The surface this nanobody covered had two parts: a helical face with exposed methionine and leucine between charged side chains, and a loop offering hydrophobic side chains and accessible backbone. The target was an RNA-binding S4 domain-containing protein from Eubacteriales. All structures and binding effects described here were predicted, and none was measured.

Target sequence: MEKQEKEIIIKTEYIKLDSFLKLSNICSSGGEAKMRILDGEFKVDGEVCLQRGKKLRPGMKVNAEGAEYIIKAEENKP

Starting nanobody: EVQLVESGGGLVQTGGSLRLSCTASGSILIFNLMGWYRQVPGTQYELVAGILRSGIKSYEDSVKGRFTISRDNAKNTLYLQMNSLKPEDTGMYYCAGFRRRRNLESWGQGTQVTVSS

Numbering runs sequentially along each chain, without an antibody scheme. On the helix, binder L33 and F98 lay against target L38, while binder R100 and E105 formed salt bridges to target D39 and K34, respectively. On the loop, binder S58 hydrogen-bonded to the backbone of target V48 and rested against target L50. Each mutant was made from, and compared with, the best design so far, the incumbent.

There was reason to expect that Y59L made binding neither stronger nor weaker. Both side chains at this CDR2 position only grazed target Q51. Binder R100 lost its salt bridge to target D39, without apparent cost. The starting design stayed the incumbent.

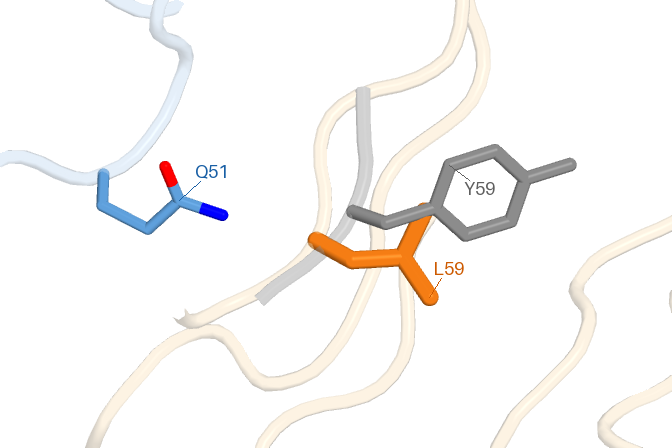
Y59L beside target Q51, with the old side chain gray, the new one orange and target residues blue. In every panel, a dashed line is a polar contact in that particular model; the text goes by what most predictions agree on, which may be fewer bonds.

The next mutant carried G50K+S58F, and the predicted outcome was a decline. Binder G50 and S58, both in CDR2, had sat by target L50. The mutant had no reliable placement on the target, so crowding by the larger side chains was only an inference.

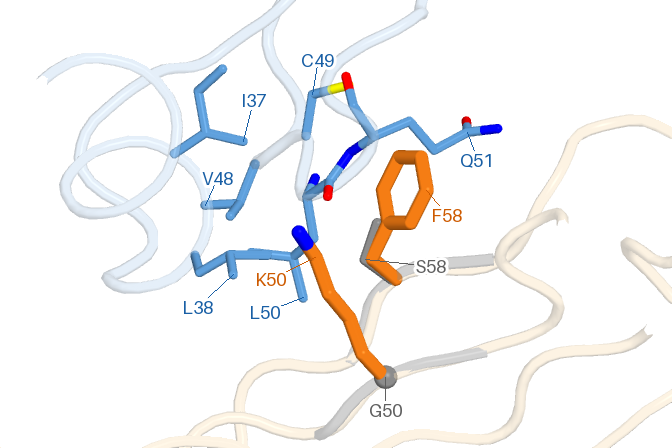
G50K+S58F overlaid on the incumbent's pose, near target L38 and V48 to Q51.

For S58R alone, predicted binding was lower. No convincing complex emerged, but a long, charged arginine probably could not reproduce serine's close hydrogen bond to the target backbone.

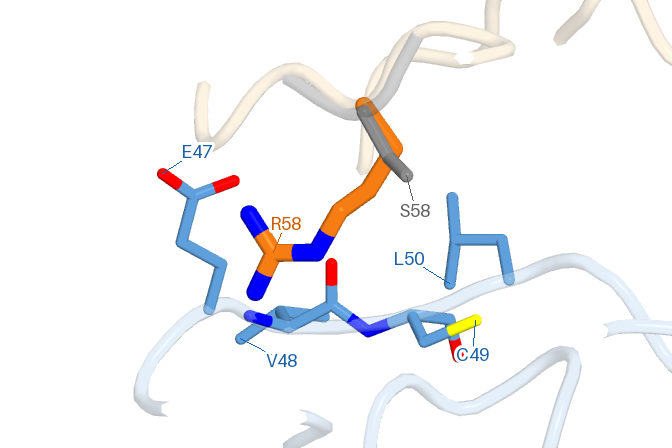
S58R overlaid on the incumbent's pose, beside target E47 to L50.

F98Y was expected to strengthen binding. This CDR3 ring leaned on target L38 before and after. The gains appeared elsewhere, as binder S58 added hydrogen bonds to target Q51 and the backbone of target L50. The contacts did not reveal how the added hydroxyl brought that about. This mutant became the incumbent.

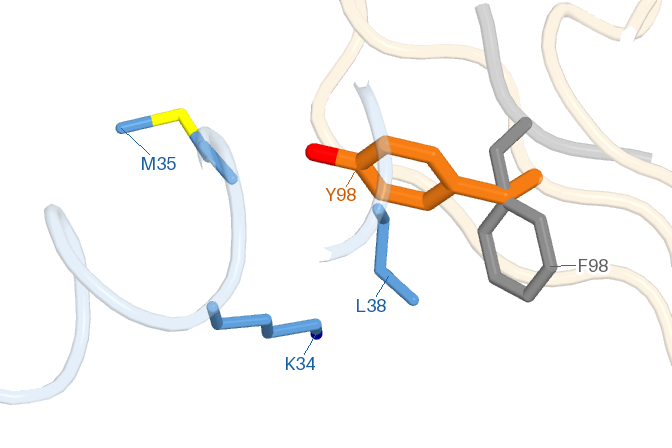
F98Y with target K34, M35 and L38.

The binder then received G50L+L52G+S58P, and the computed result was a steep decline. All three original CDR2 residues had bordered target L50, and the mutant found no dependable pose. Added bulk at binder position 50, the lost leucine at 52 and proline's inability to donate hydrogen bonds could each have contributed.

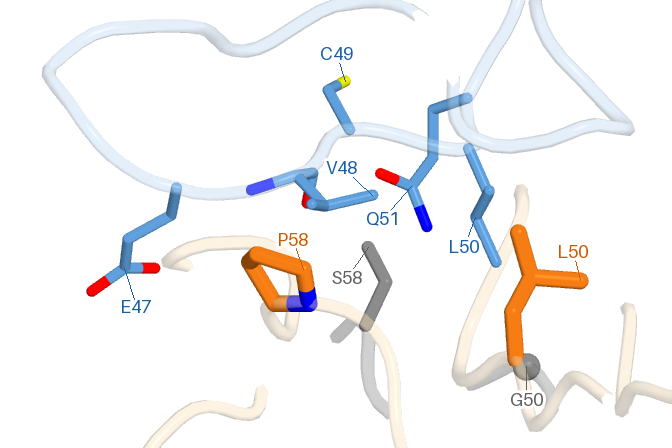
S58P and G50L overlaid on the incumbent's pose, along target E47 to Q51.

For S58I+Y98R+R100K, modelled binding was far lower, with no trustworthy pose. Isoleucine removed the hydroxyl that had bonded to the target loop, arginine put charge where a ring had met target L38, and lysine shortened the partner of target D39. Their effects could not be separated.

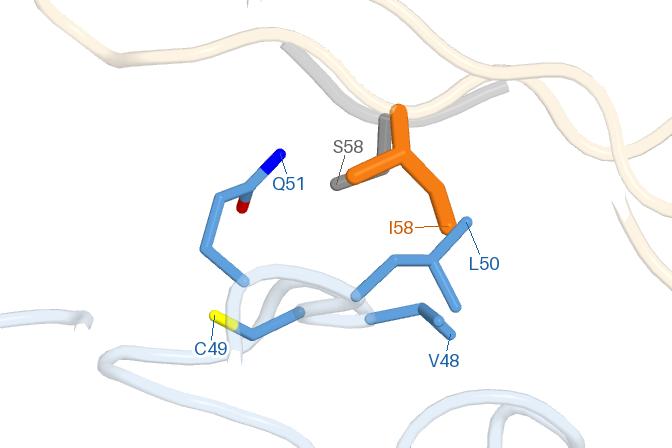
S58I overlaid on the incumbent's pose, beside target V48 to Q51.

There was reason to expect stronger binding from L33M+I51L+Y59L. In CDR1, M33 kept leucine's contact with target L38 and also reached target L50, so the longer, flexible side chain may have helped by spanning helix and loop. Binder L51 and L59 only brushed the loop, while binder N103 gained contact with target M35. No single replacement could be credited, and all three entered the incumbent.

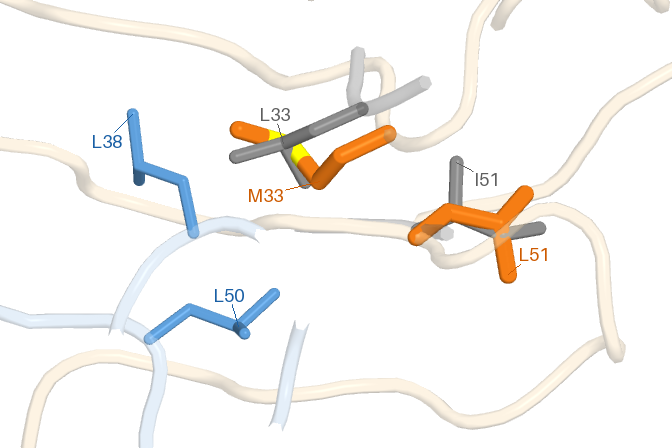
L33M and I51L with target L38 and L50.

The reversion Y98F followed, bringing a large predicted decline. Phenylalanine still met target L38, but binder S58 lost its hydrogen bonding to target Q51. As with F98Y, the difference between these rings seemed to act indirectly, perhaps through how the whole nanobody sat.

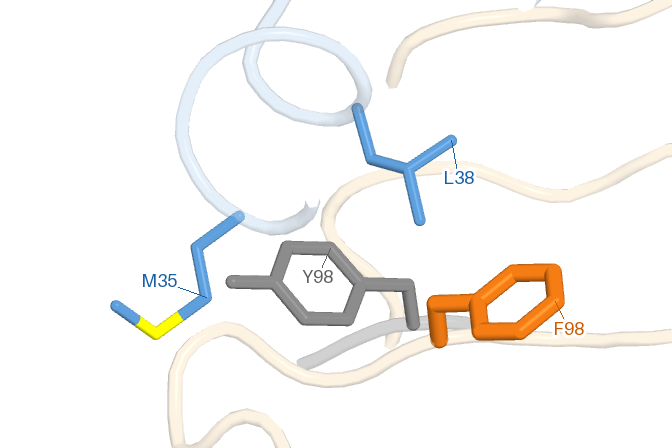
Y98F with target M35 and L38.

For S58V+L59Y+Y98L, computed binding was much lower. The mutant gave up both the serine hydroxyl at the target loop and the ring against target L38. Without a credible pose, the cost of each remained unclear.

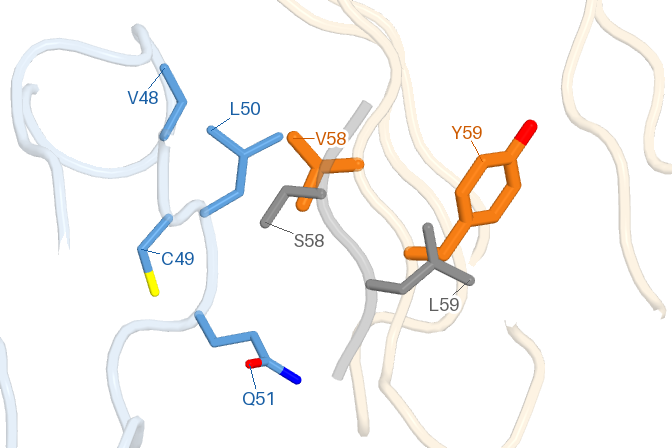
S58V and L59Y with target V48 to Q51.

M33L+S58V was expected to make binding far weaker. Binder M33 had spanned target L38 and L50, and S58 had hydrogen-bonded to the loop, which valine's side chain cannot do. The new contacts were too uncertain to read.

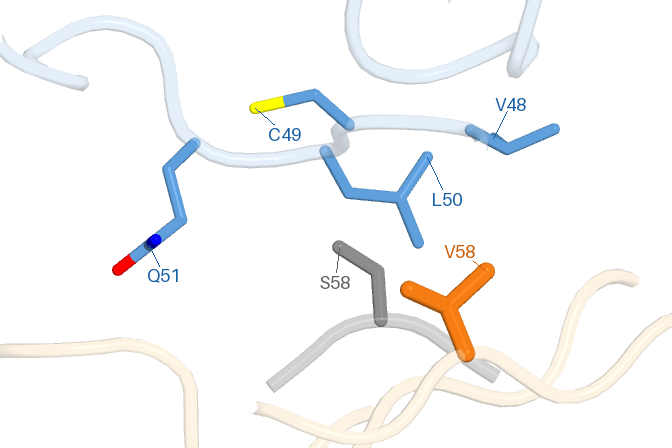
S58V with target V48 to Q51.

A single CDR3 replacement, R99D, produced a sharp predicted decline. Binder R99 had no lasting contact with the target, and the mutant could not be placed reliably, so contacts did not explain this. Reversing the charge may have disturbed CDR3's shape or its approach to acidic target residues.

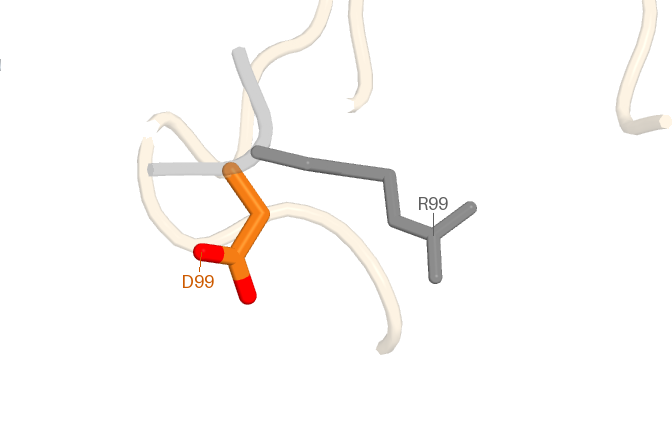
R99D overlaid on the incumbent's pose, with no target residue near enough to draw.

For Y98V+R100D, predicted binding was about steady. V98 only skimmed target L38, and D100 gave up the salt bridge to target D39. However, neighbouring binder R101 now paired with target D39 and E41, which plausibly compensated. The incumbent was kept.

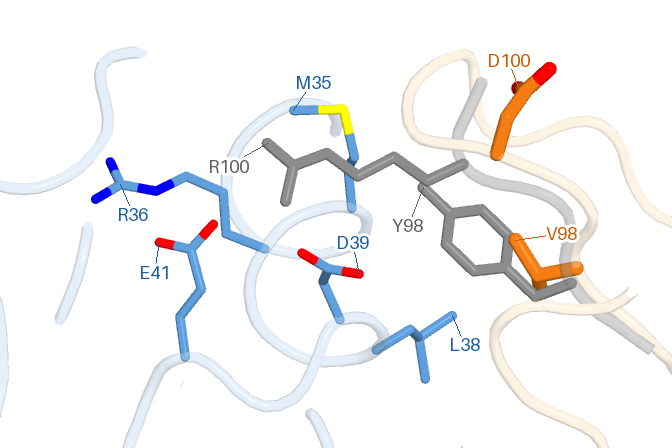
Y98V+R100D with target M35, R36, L38, D39 and E41.

There was reason to expect much weaker binding from S58V+L59Y. V58 nestled against target V48 and L50 but made none of serine's hydrogen bonds, and binder I56 lost contact with target V48. Y59 made no steady contact. Since the tyrosine and leucine exchange had been neutral in the starting design, valine was the likelier cause.

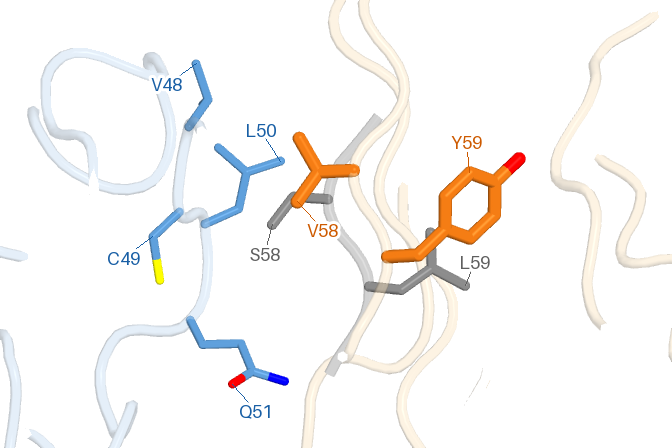
S58V+L59Y with target V48 to Q51.

Another mutant combined N32H+S58A+L59Y, and the modelled outcome was a large decline. H32 in CDR1 made fuller contact with target D39, while A58 still touched target L50 but lost the hydrogen bonds. Alanine should fit wherever serine does, which suggested that small size alone was not enough.

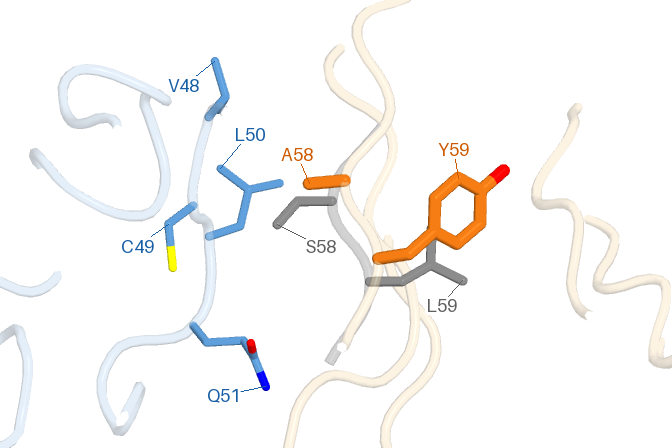
S58A and L59Y with target V48 to Q51.

For L51I+S58D, predicted binding was far lower, and no reliable complex formed. Binder L51 had only grazed target L50. Aspartate at 58 is polar, but its charged side chain cannot donate a hydrogen bond as serine's does, a possible mismatch with the target's backbone carbonyls.

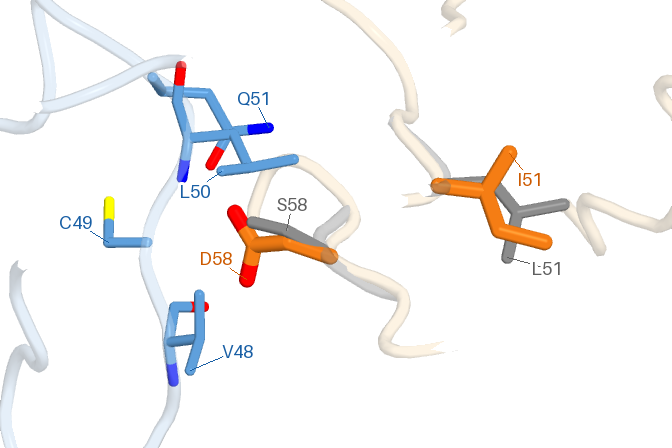
L51I+S58D overlaid on the incumbent's pose, beside target V48 to Q51.

R100P+E105P was expected to weaken binding greatly. Neither proline held contact with the target, so the salt bridges to target D39 and K34 vanished, and a new hydrogen bond from binder N32 to target D39 did not make up for it. The prolines may also have distorted CDR3.

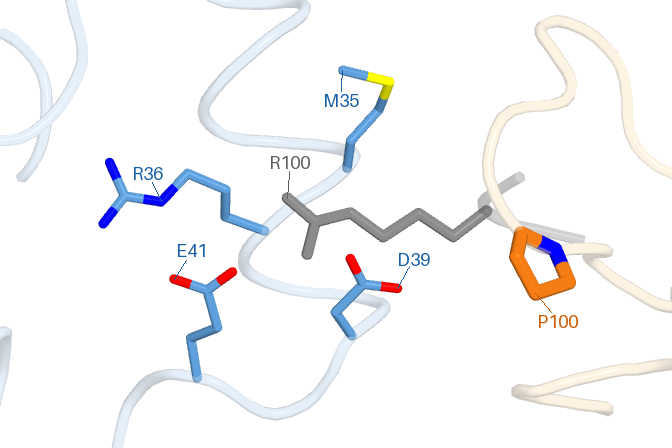
R100P with target M35, R36, D39 and E41.

The binder next took L51Y+Y98W, and the predicted outcome was an improvement. Where tyrosine had met target L38, the broader W98 covered target M35, L38 and D39, and binder N103 gained a backbone hydrogen bond to target K34. Y51, like leucine, hardly touched target L50. Tryptophan therefore looked the likelier contributor, though it was not tested alone. Both replacements joined the incumbent.

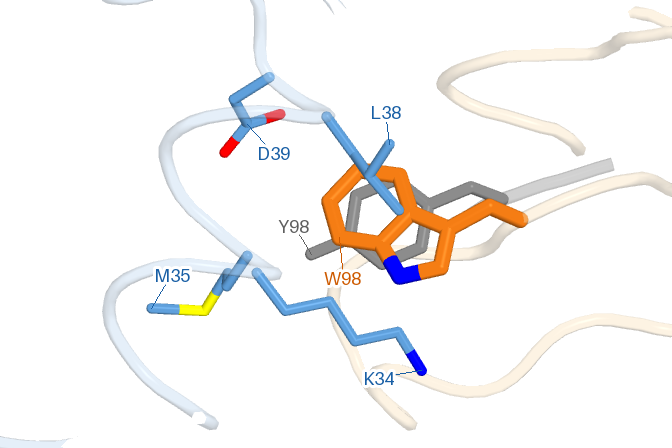
Y98W with target K34, M35, L38 and D39.

For S58Y+L59F, computed binding was much lower, with no dependable pose. Binder L59 had been peripheral, whereas S58 had bonded closely to the target loop. Tyrosine retains a hydroxyl, but its ring probably carried that group too far out to serve.

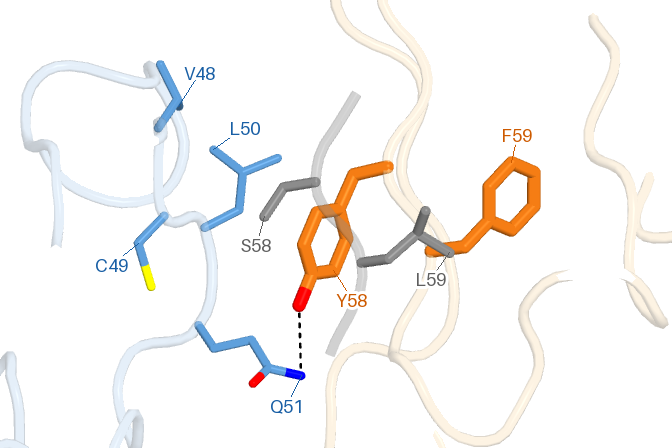
S58Y+L59F overlaid on the incumbent's pose, beside target V48 to Q51.

There was reason to expect that N32R+R100Y made binding far weaker. R32 took over the salt bridge to target D39, which Y100 scarcely reached. Yet binder W98 lost target M35, and binder N103 lost its hydrogen bonds to target G31 and K34. Supplying the charge from CDR1 apparently did not preserve CDR3's fit on the helix.

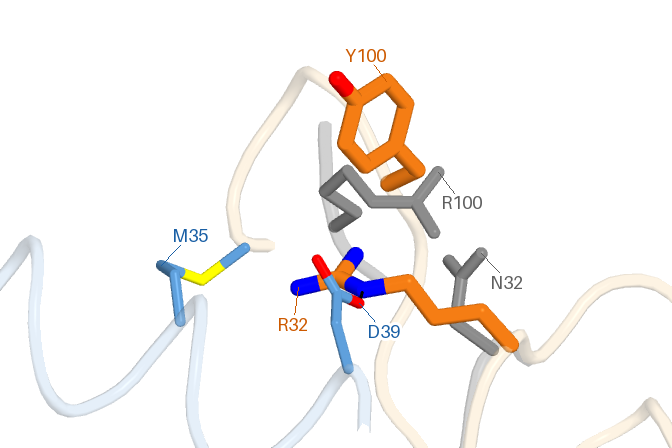
N32R+R100Y with target M35 and D39.

The best design overall was the incumbent produced by L51Y+Y98W, which differed from the start by L33M+I51Y+Y59L+F98W. Its predicted binding was far better than the starting nanobody's, with moderate confidence in the modelled interface.

Final nanobody: EVQLVESGGGLVQTGGSLRLSCTASGSILIFNMMGWYRQVPGTQYELVAGYLRSGIKSLEDSVKGRFTISRDNAKNTLYLQMNSLKPEDTGMYYCAGWRRRRNLESWGQGTQVTVSS

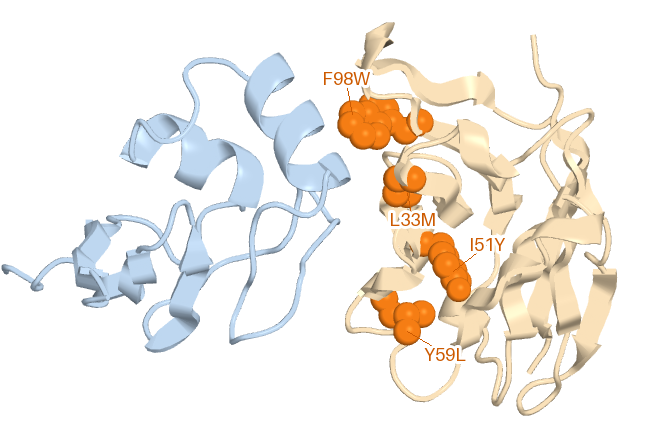
The final complex, with the target pale blue, the binder pale orange and side chains that differ from the start as orange spheres.

At the target loop, the predictions favored serine at binder position 58, hydrogen-bonding to target Q51 and the backbone of target V48 and L50. Every mutant that replaced it fared worse, although only S58R did so in isolation. Around it, binder L47, L52 and I56 supplied hydrophobic contact, and framework D61 and K64 paired with target K54 and E47, though none of these was probed alone.

At the helix, the predictions favored tryptophan at binder position 98 and methionine at 33 over target L38, each introduced alongside other replacements. They also favored a CDR3 arginine facing target D39, normally R100, and the best design kept binder E105 opposite target K34. They argued against bulky, charged or nonpolar substitutes for S58, phenylalanine at 98, prolines in place of the CDR3 salt bridges, and aspartate at 99, even though that position made no steady contact with the target.